Side-chain swaps in a minibinder against Csx28

The target was the CRISPR-associated protein Csx28 from Bacteroidales: MTICWTPICVQLIKLSGIFIAAYLAYRYAVRKLSKESIENIERCKYQAVLEAHRSFYKLLRFTTDTENADSILVWQKAKGGGAKTYYFRPACIRGFLSELTDEFYKNGNGIFLSKEIISRIFEYRSIVYGLLLSERQNSDERVVMNKPETAERMISIHQELTQTVREAIALKKRTLNF

The starting minibinder was: DVRRFAREVLLASSLSEGKAAARRYLRREAGIDDDDVDDDDAMTVAMAADAHLNRLVASGVSPREILSAN

In silico complex, binder last:
């Protein structure tokens, strides 16, 4: 067997059928549901929405600028007149991507998240892919960020996600009060 | 042709770019016109592709390896 570099191609080929099938099944199911009344599941929806947001909020431990075991960003202040020096941790990026994927597929929670949350998390994901592409070595250690504006955008996205999730939980609790 | 779709999603800088890639993929592979793919459908396909890319990267495959797999 001589194909260790071909497994990536095989995985991509397998995914093509999955993408088309998932799209067609989803579109057909949505059309069918729009024709049929779903009368008695509104209260069950509240619990699912709440759980999706609680589970998604755990993901934000990766995106915070407060250092923890899982945070992607870490920083140090230079002495005196220095600005912060930002670093990213590739191993934490891989952990983030793994749990992000689980939220959308394993738990199905992505369907209960707003388009705003999805757009912000996709932007964050695009930034971390850019960080991984800029690294020449697959290091699990801290990697210096040469462009602090990238780290500032990541922090801004984290703040936006945190606020949006908190508002969604508070709104759903108030709306479904009972 | 799935390789092109995967590369476009990997390199997308915004969800809008990812959705555009999904529309092109559905047109090429399934013959579905852009007019027949609403925004939610394009988002669903783009996010499905992104999720699979994320799993590959999380397993230890670098994005650079994915881009050069052709």
């Amino acid at each position: 067997m001589t194909i260790c570099w071909t497994p990536i191609c095989v995985q991509l080929i397998k995914l093509s059928g999955i993408f088309i099938a998932a799209y067609l099944a989803y579109r057909y199911a949505v059309r069918k549901l729009s024709k049929e009344s779903i009368e008695n599941i509104e209260r069950c929806k509240y619990q699912a929405v709440l759980e999706a947001h609680r589970s998604f909020y755990k993901l934000l431990r990766f995106t915070t600028d407060t250092e923890n075991a899982d945070s992607i960003l870490v920083w140090q202040k230079a002495k005196g007149g220095g600005a912060k020096t930002y670093y990213f941790r590739p191993a934490c990026i891989r952990g983030f991507l793994s749990e992000l994927t689980d939220e959308f597929y394993k738990n199905g929670n992505g369907i209960f998240l707003s388009k705003e949350i999805i757009s912000r998390i996709f932007e964050y994901r695009s930034i971390v892919y850019g960080l991984l592409l800029s690294e020449r070595q697959n290091s699990d250690e801290r990697v210096v960020m040469n462009k602090p504006e990238t780290a500032e955008r990541m922090i801004s996205i984290h703040q936006e996600l945190t606020q949006t999730v908190r508002e969604a939980i508070a709104l759903k609790k108030r709306t479904l009060n009972f | 042709d799935v390789r092109r779709f995967a590369r476009e999603v990997l390199l997308a800088s915004s969800l809008s770019e990812g959705k555009a890639a999904a529309r092109r993929y559905l047109r090429r592979e399934a013959g579905i016109d852009d007019d027949d793919v609403d925004d939610d459908d394009a988002m669903t396909v783009a996010m499905a592709a992104d999720a699979h890319l994320n799993r590959l990267v999380a397993s230890g495959v670098s994005p650079r390896e994915i881009l050069s797999a052709n």

Every structure and binding outcome here was predicted by computer modeling, and none was measured.

1. D50E likely made the starting design a far looser binder. D50, in the binder's third helix, had packed against target F122 and R125 and formed a salt bridge with R125. With glutamate, the model found no reliable way to seat the binder. Since the charge was unchanged, aspartate's precise geometry probably mattered. The starting sequence remained the working design.

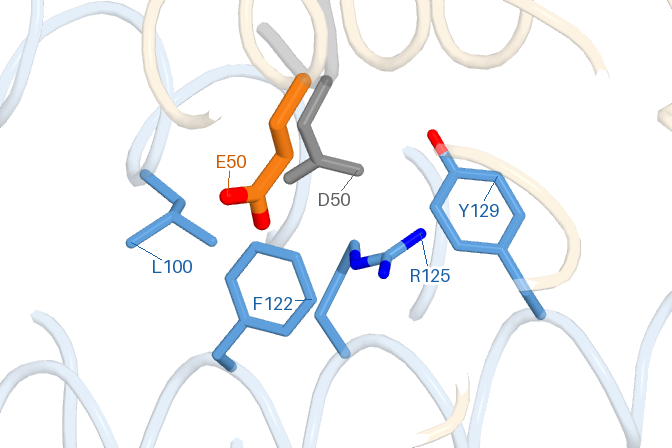
D50E near target F122 and R125, with the old side chain in gray, the new one in orange and target residues in blue. Throughout, dashed lines are the polar contacts of just the one model drawn; some don't hold up in repeat predictions, and the text doesn't count them.

2. With D40W in place, predicted binding was much weaker than for the working design. D40, early in the third helix, had formed a salt bridge with target K115, whereas the variant had no dependable placement. Tryptophan is bulky and uncharged, so crowding or the lost charge pairing could have been responsible. The swap was dropped.

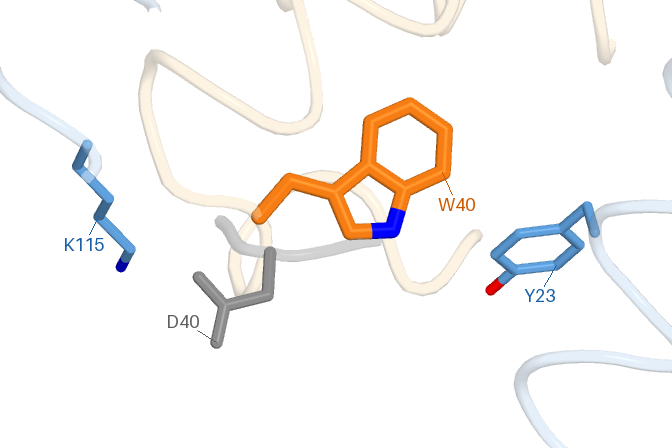
D40W, overlaid on the earlier design's pose, with target Y23 and K115.

3. This round paired M43Q with A48I, and the predicted call was enhanced binding. In the third helix, M43 had rested on target K115 and I118, while glutamine kept only I118. A48 had made no lasting contact, but isoleucine reached target F19. That added hydrophobic contact may have helped, though neither swap was tested alone. Both entered the working design.

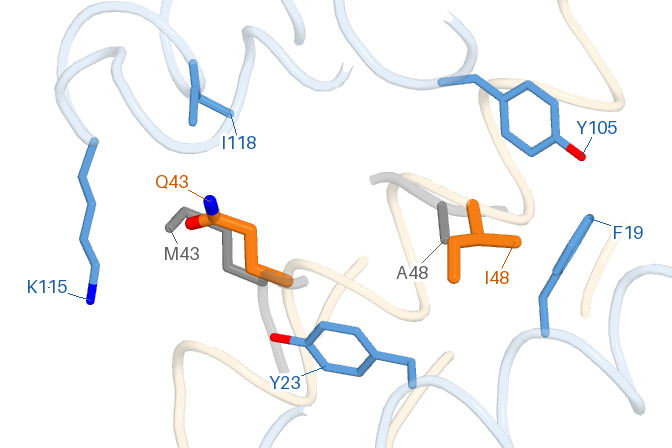
M43Q and A48I with target F19, K115 and I118.

4. The variant carrying Q43L and E65L was predicted to be a far worse binder than the working design. Position 43 still lay against target I118, and position 65, in the fourth helix, still lay against target W5. Elsewhere, binder D41 gained a salt bridge with target R31, while binder I48 and H52 picked up target I20 and S16, respectively. These contacts did not explain the drop. Neither swap was kept.

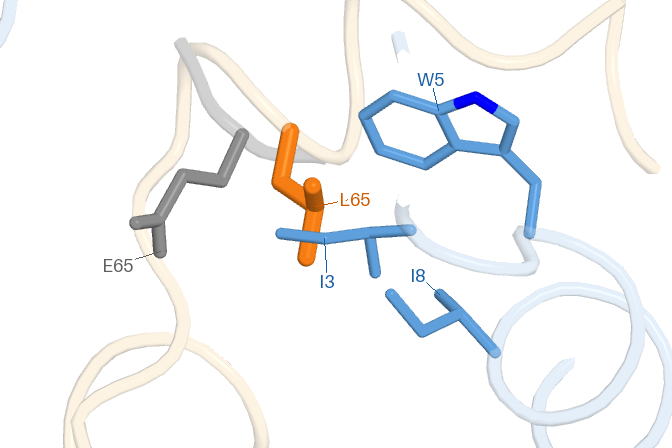
E65L beside target I3, W5 and I8.

5. According to the prediction, D41E with A49M made the binder better at holding the target. Both sat in the third helix. D41 had leaned on target Y23 and R27, whereas glutamate only grazed R31, and position 49 had no consistent contact before or after. The interface offered no clear explanation, although glutamate and methionine both suit helices and may have supported the fold. Both were carried forward.

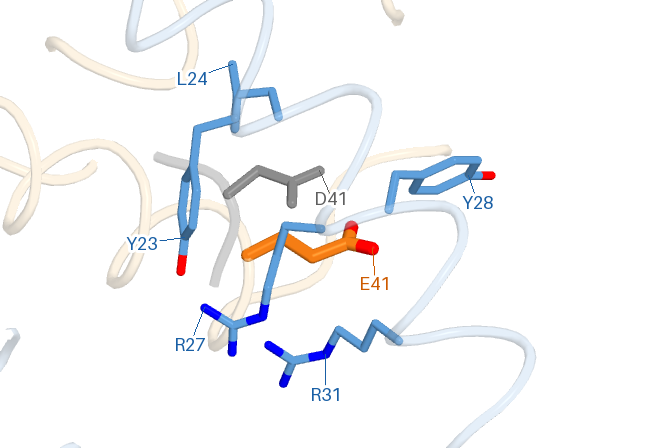
D41E with target Y23, R27 and R31.

6. M47Y together with I48S likely made the binder far looser than the working design. In the third helix, M47 had nestled against target F104, Y105 and F122. Tyrosine kept the latter two and exchanged F104 for I118, hydrogen-bonding to its backbone. I48, by then resting on target I20 and Y23, lost its contacts as serine. Lost hydrophobic packing or a poorly fitting ring may have outweighed the new hydrogen bond. The pair was discarded.

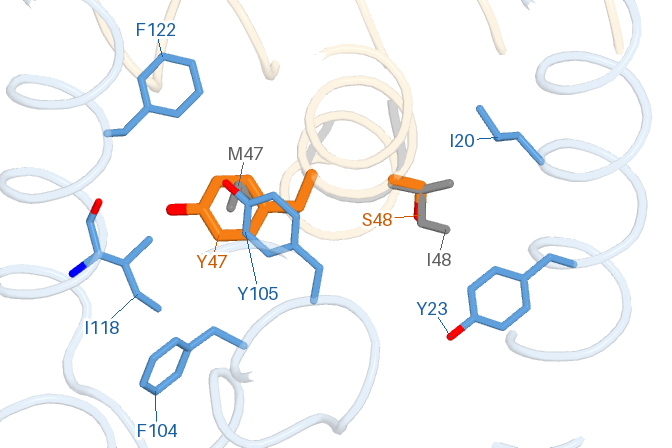
M47Y and I48S among target I20, Y23, F104, Y105, I118 and F122.

7. With L26A and E65R in place, predicted binding was about the same as for the working design. L26, in the second helix, had only brushed target L24, and alanine lost that touch. E65 had no stable contact in this model, while arginine lay against target W5. Binder H52 also gained a hydrogen bond to target S16, and binder R55 a salt bridge with target D102. The extra contacts brought no clear benefit, and neither swap was kept.

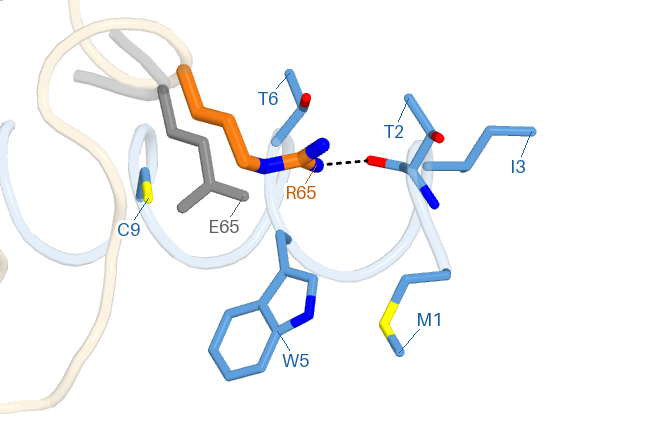
E65R near target I3, W5 and T6.

8. For L10V, the predicted call was essentially no change in binding. L10, in the first helix, had packed on target Y129 and made a backbone hydrogen bond to target R125. Valine kept the packing without the bond, suggesting that a smaller hydrophobic side chain sufficed and the bond was dispensable. The working design retained leucine.

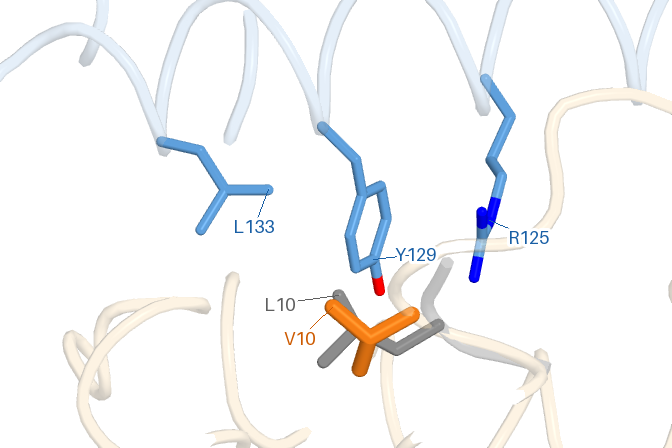
L10V with target R125 and Y129.

9. The variant with I48F and V57I was modeled as a worse binder than the working design. Phenylalanine gave up I48's packing on target I20 and Y23 and scarcely reached Y105. Farther along the third helix, position 57 still met target L97 and Y129, but binder L53 lost its backbone hydrogen bond to Y129. The ring may have fitted poorly, or the larger isoleucine may have nudged the helix. Both swaps were dropped.

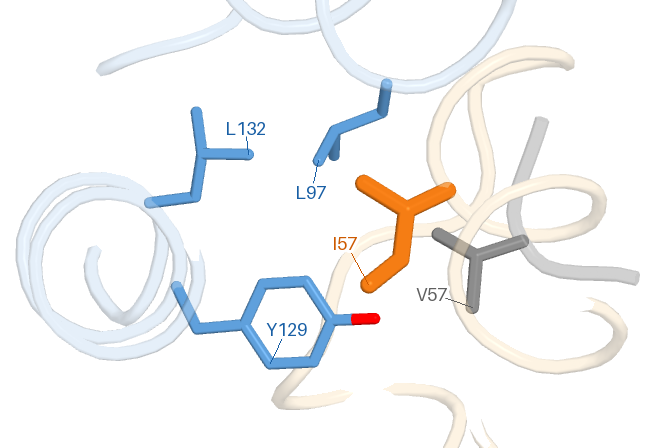
V57I with target L97, Y129 and L132.

10. According to the prediction, E41D with D50H made the binder much worse at holding the target. E41 had only skimmed target R31, while D50 had packed on target F122 and paired with R125. The variant could not be placed with confidence. Earlier working designs had tolerated D41, so suspicion fell on histidine, which lacks the negative charge that complements arginine. Neither swap was kept.

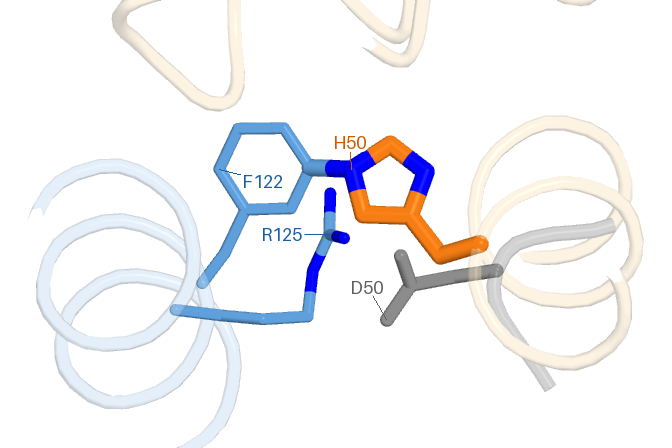
D50H beside target F122 and R125.

11. H52L with N54D likely made the binder far looser than the working design. In the third helix, H52 had touched target S16. N54 had packed on target L97 and hydrogen-bonded to T101 and Y129, also engaging Y129 through a backbone bond. No trustworthy arrangement emerged for the variant. Aspartate removes a side-chain hydrogen-bond donor and adds a charge, plausibly upsetting this network, though H52L may have contributed. The pair was discarded.

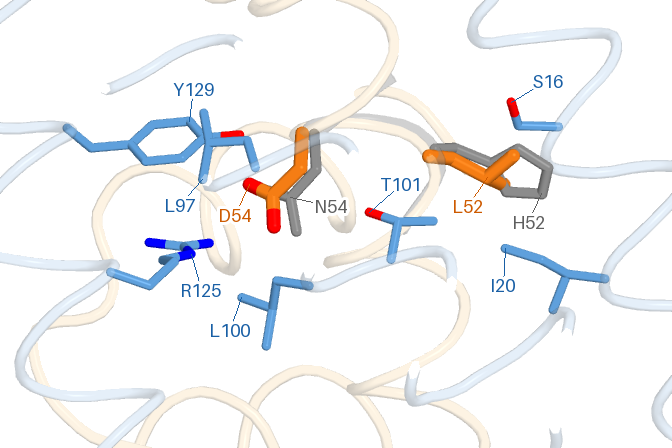
H52L and N54D, overlaid on the earlier design's pose, with target S16, L97, T101 and Y129.

12. With A46L in place, predicted binding was stronger than for the working design. Alanine, in the third helix, had made no regular contact, whereas leucine reached target F122. Binder D50 stopped packing on that ring, and binder L10 lost its backbone bond to target R125. Covering the aromatic surface with a hydrophobic side chain probably outweighed those losses. The swap joined the working design.

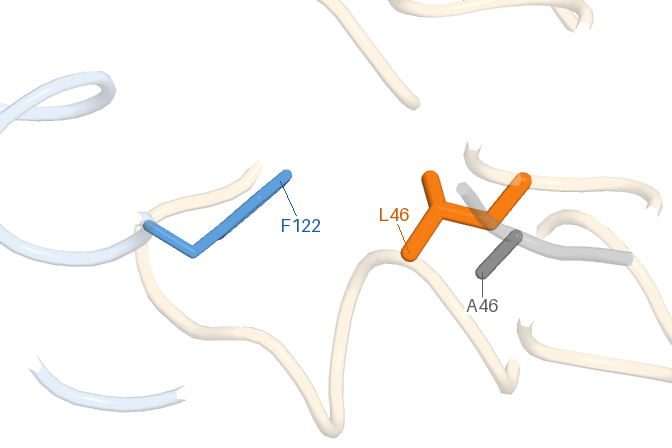
A46L beside target F122.

13. R64A and A69S came next, and the predicted call was little change in binding. R64, in the fourth helix, had packed on target L133 and hydrogen-bonded to its backbone, while alanine hardly touched it. Serine gave the binder's tail a new contact with target W5, and binder A58 reached target R94. Either these contacts mattered little or gains offset losses. Neither swap was kept.

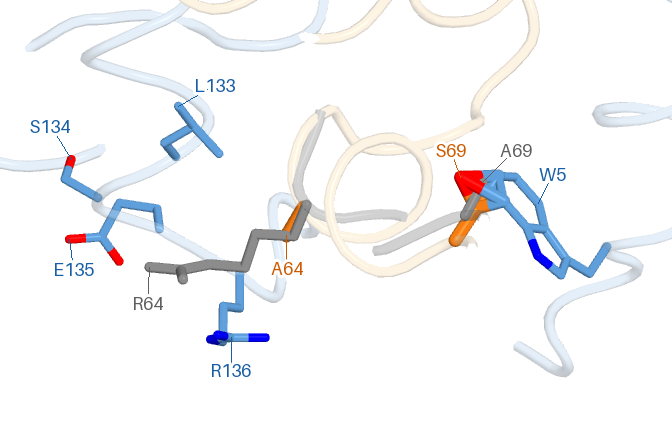
R64A and A69S with target W5 and L133.

14. The S13K variant was predicted to be about as good a binder as the working design. In the loop after the first helix, serine and lysine alike made only glancing contact with target E123 and S126. Lysine formed no salt bridge with E123, perhaps because it remained exposed to solvent. Binder D50 gained packing on target R125 without evident benefit, and S13 stayed.

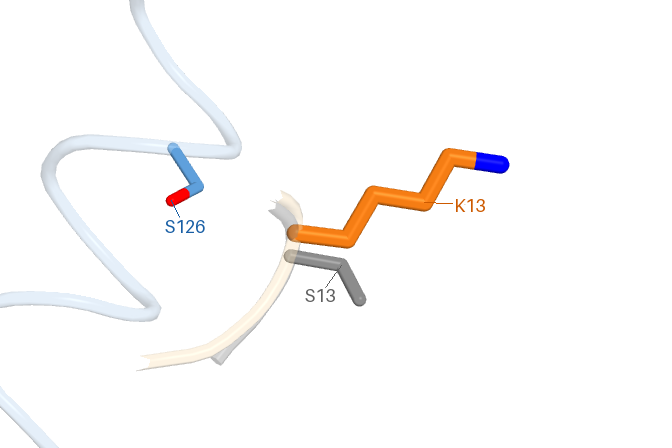
S13K near target S126.

15. According to the prediction, D50Q with S68D made the binder worse at holding the target. D50 had formed a salt bridge with target R125 and both packed on and hydrogen-bonded to Y105. Glutamine touched both residues but made neither polar bond. Position 68, in the fourth helix, stayed clear of the target, while binder A12 gained a backbone bond to R125. The lost bonds at position 50 were the likelier cause, and both swaps were dropped.

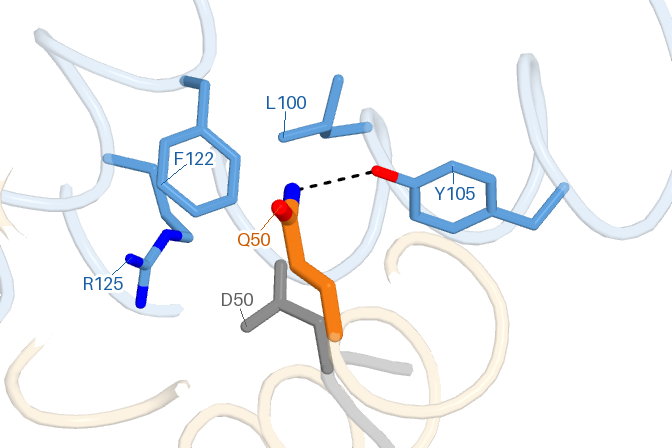
D50Q with target Y105, F122 and R125.

The best design came from round 12 and carried D41E, M43Q, A46L, A48I and A49M. It had a confidently modeled interface and was predicted to bind far better than the start.

Its sequence was: DVRRFAREVLLASSLSEGKAAARRYLRREAGIDDDDVDDDEAQTVLMIMDAHLNRLVASGVSPREILSAN

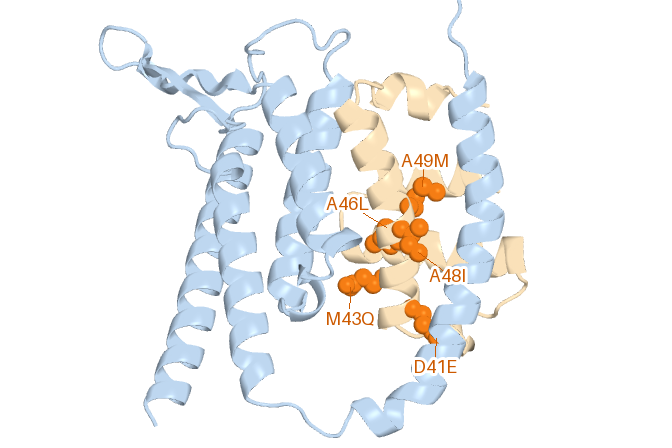
The final complex, with the target in pale blue, the binder in pale orange and side chains that differ from the start as orange spheres.

Against this target, the predictions favored a third helix combining well-placed polar groups with hydrophobic packing. D50 paired with target R125 and hydrogen-bonded to Y105, and every variant replacing it fared worse, even with glutamate. N54's neutral amide suited target T101 and Y129, while binder D39 and R55 complemented target K115 and D102.

The favored hydrophobic contacts were leucine at 46 on target F122, the only improvement isolated to one swap, along with M47 on target Y105 and V57 on target L97 and Y129. Binder L15, L10 and L67 added packing on target F122, Y129 and L133, respectively. Isoleucine was favored at 48, although it was only tested in pairs and had no steady contact in the final model.

The predictions argued against replacing D50 or putting tryptophan at 40 and, less certainly, against the pairs Q43L/E65L, M47Y/I48S, I48F/V57I and H52L/N54D. They tolerated the swaps tried at 10, 13, 26, 64 and 69, and additional contacts alone did not reliably improve predicted binding.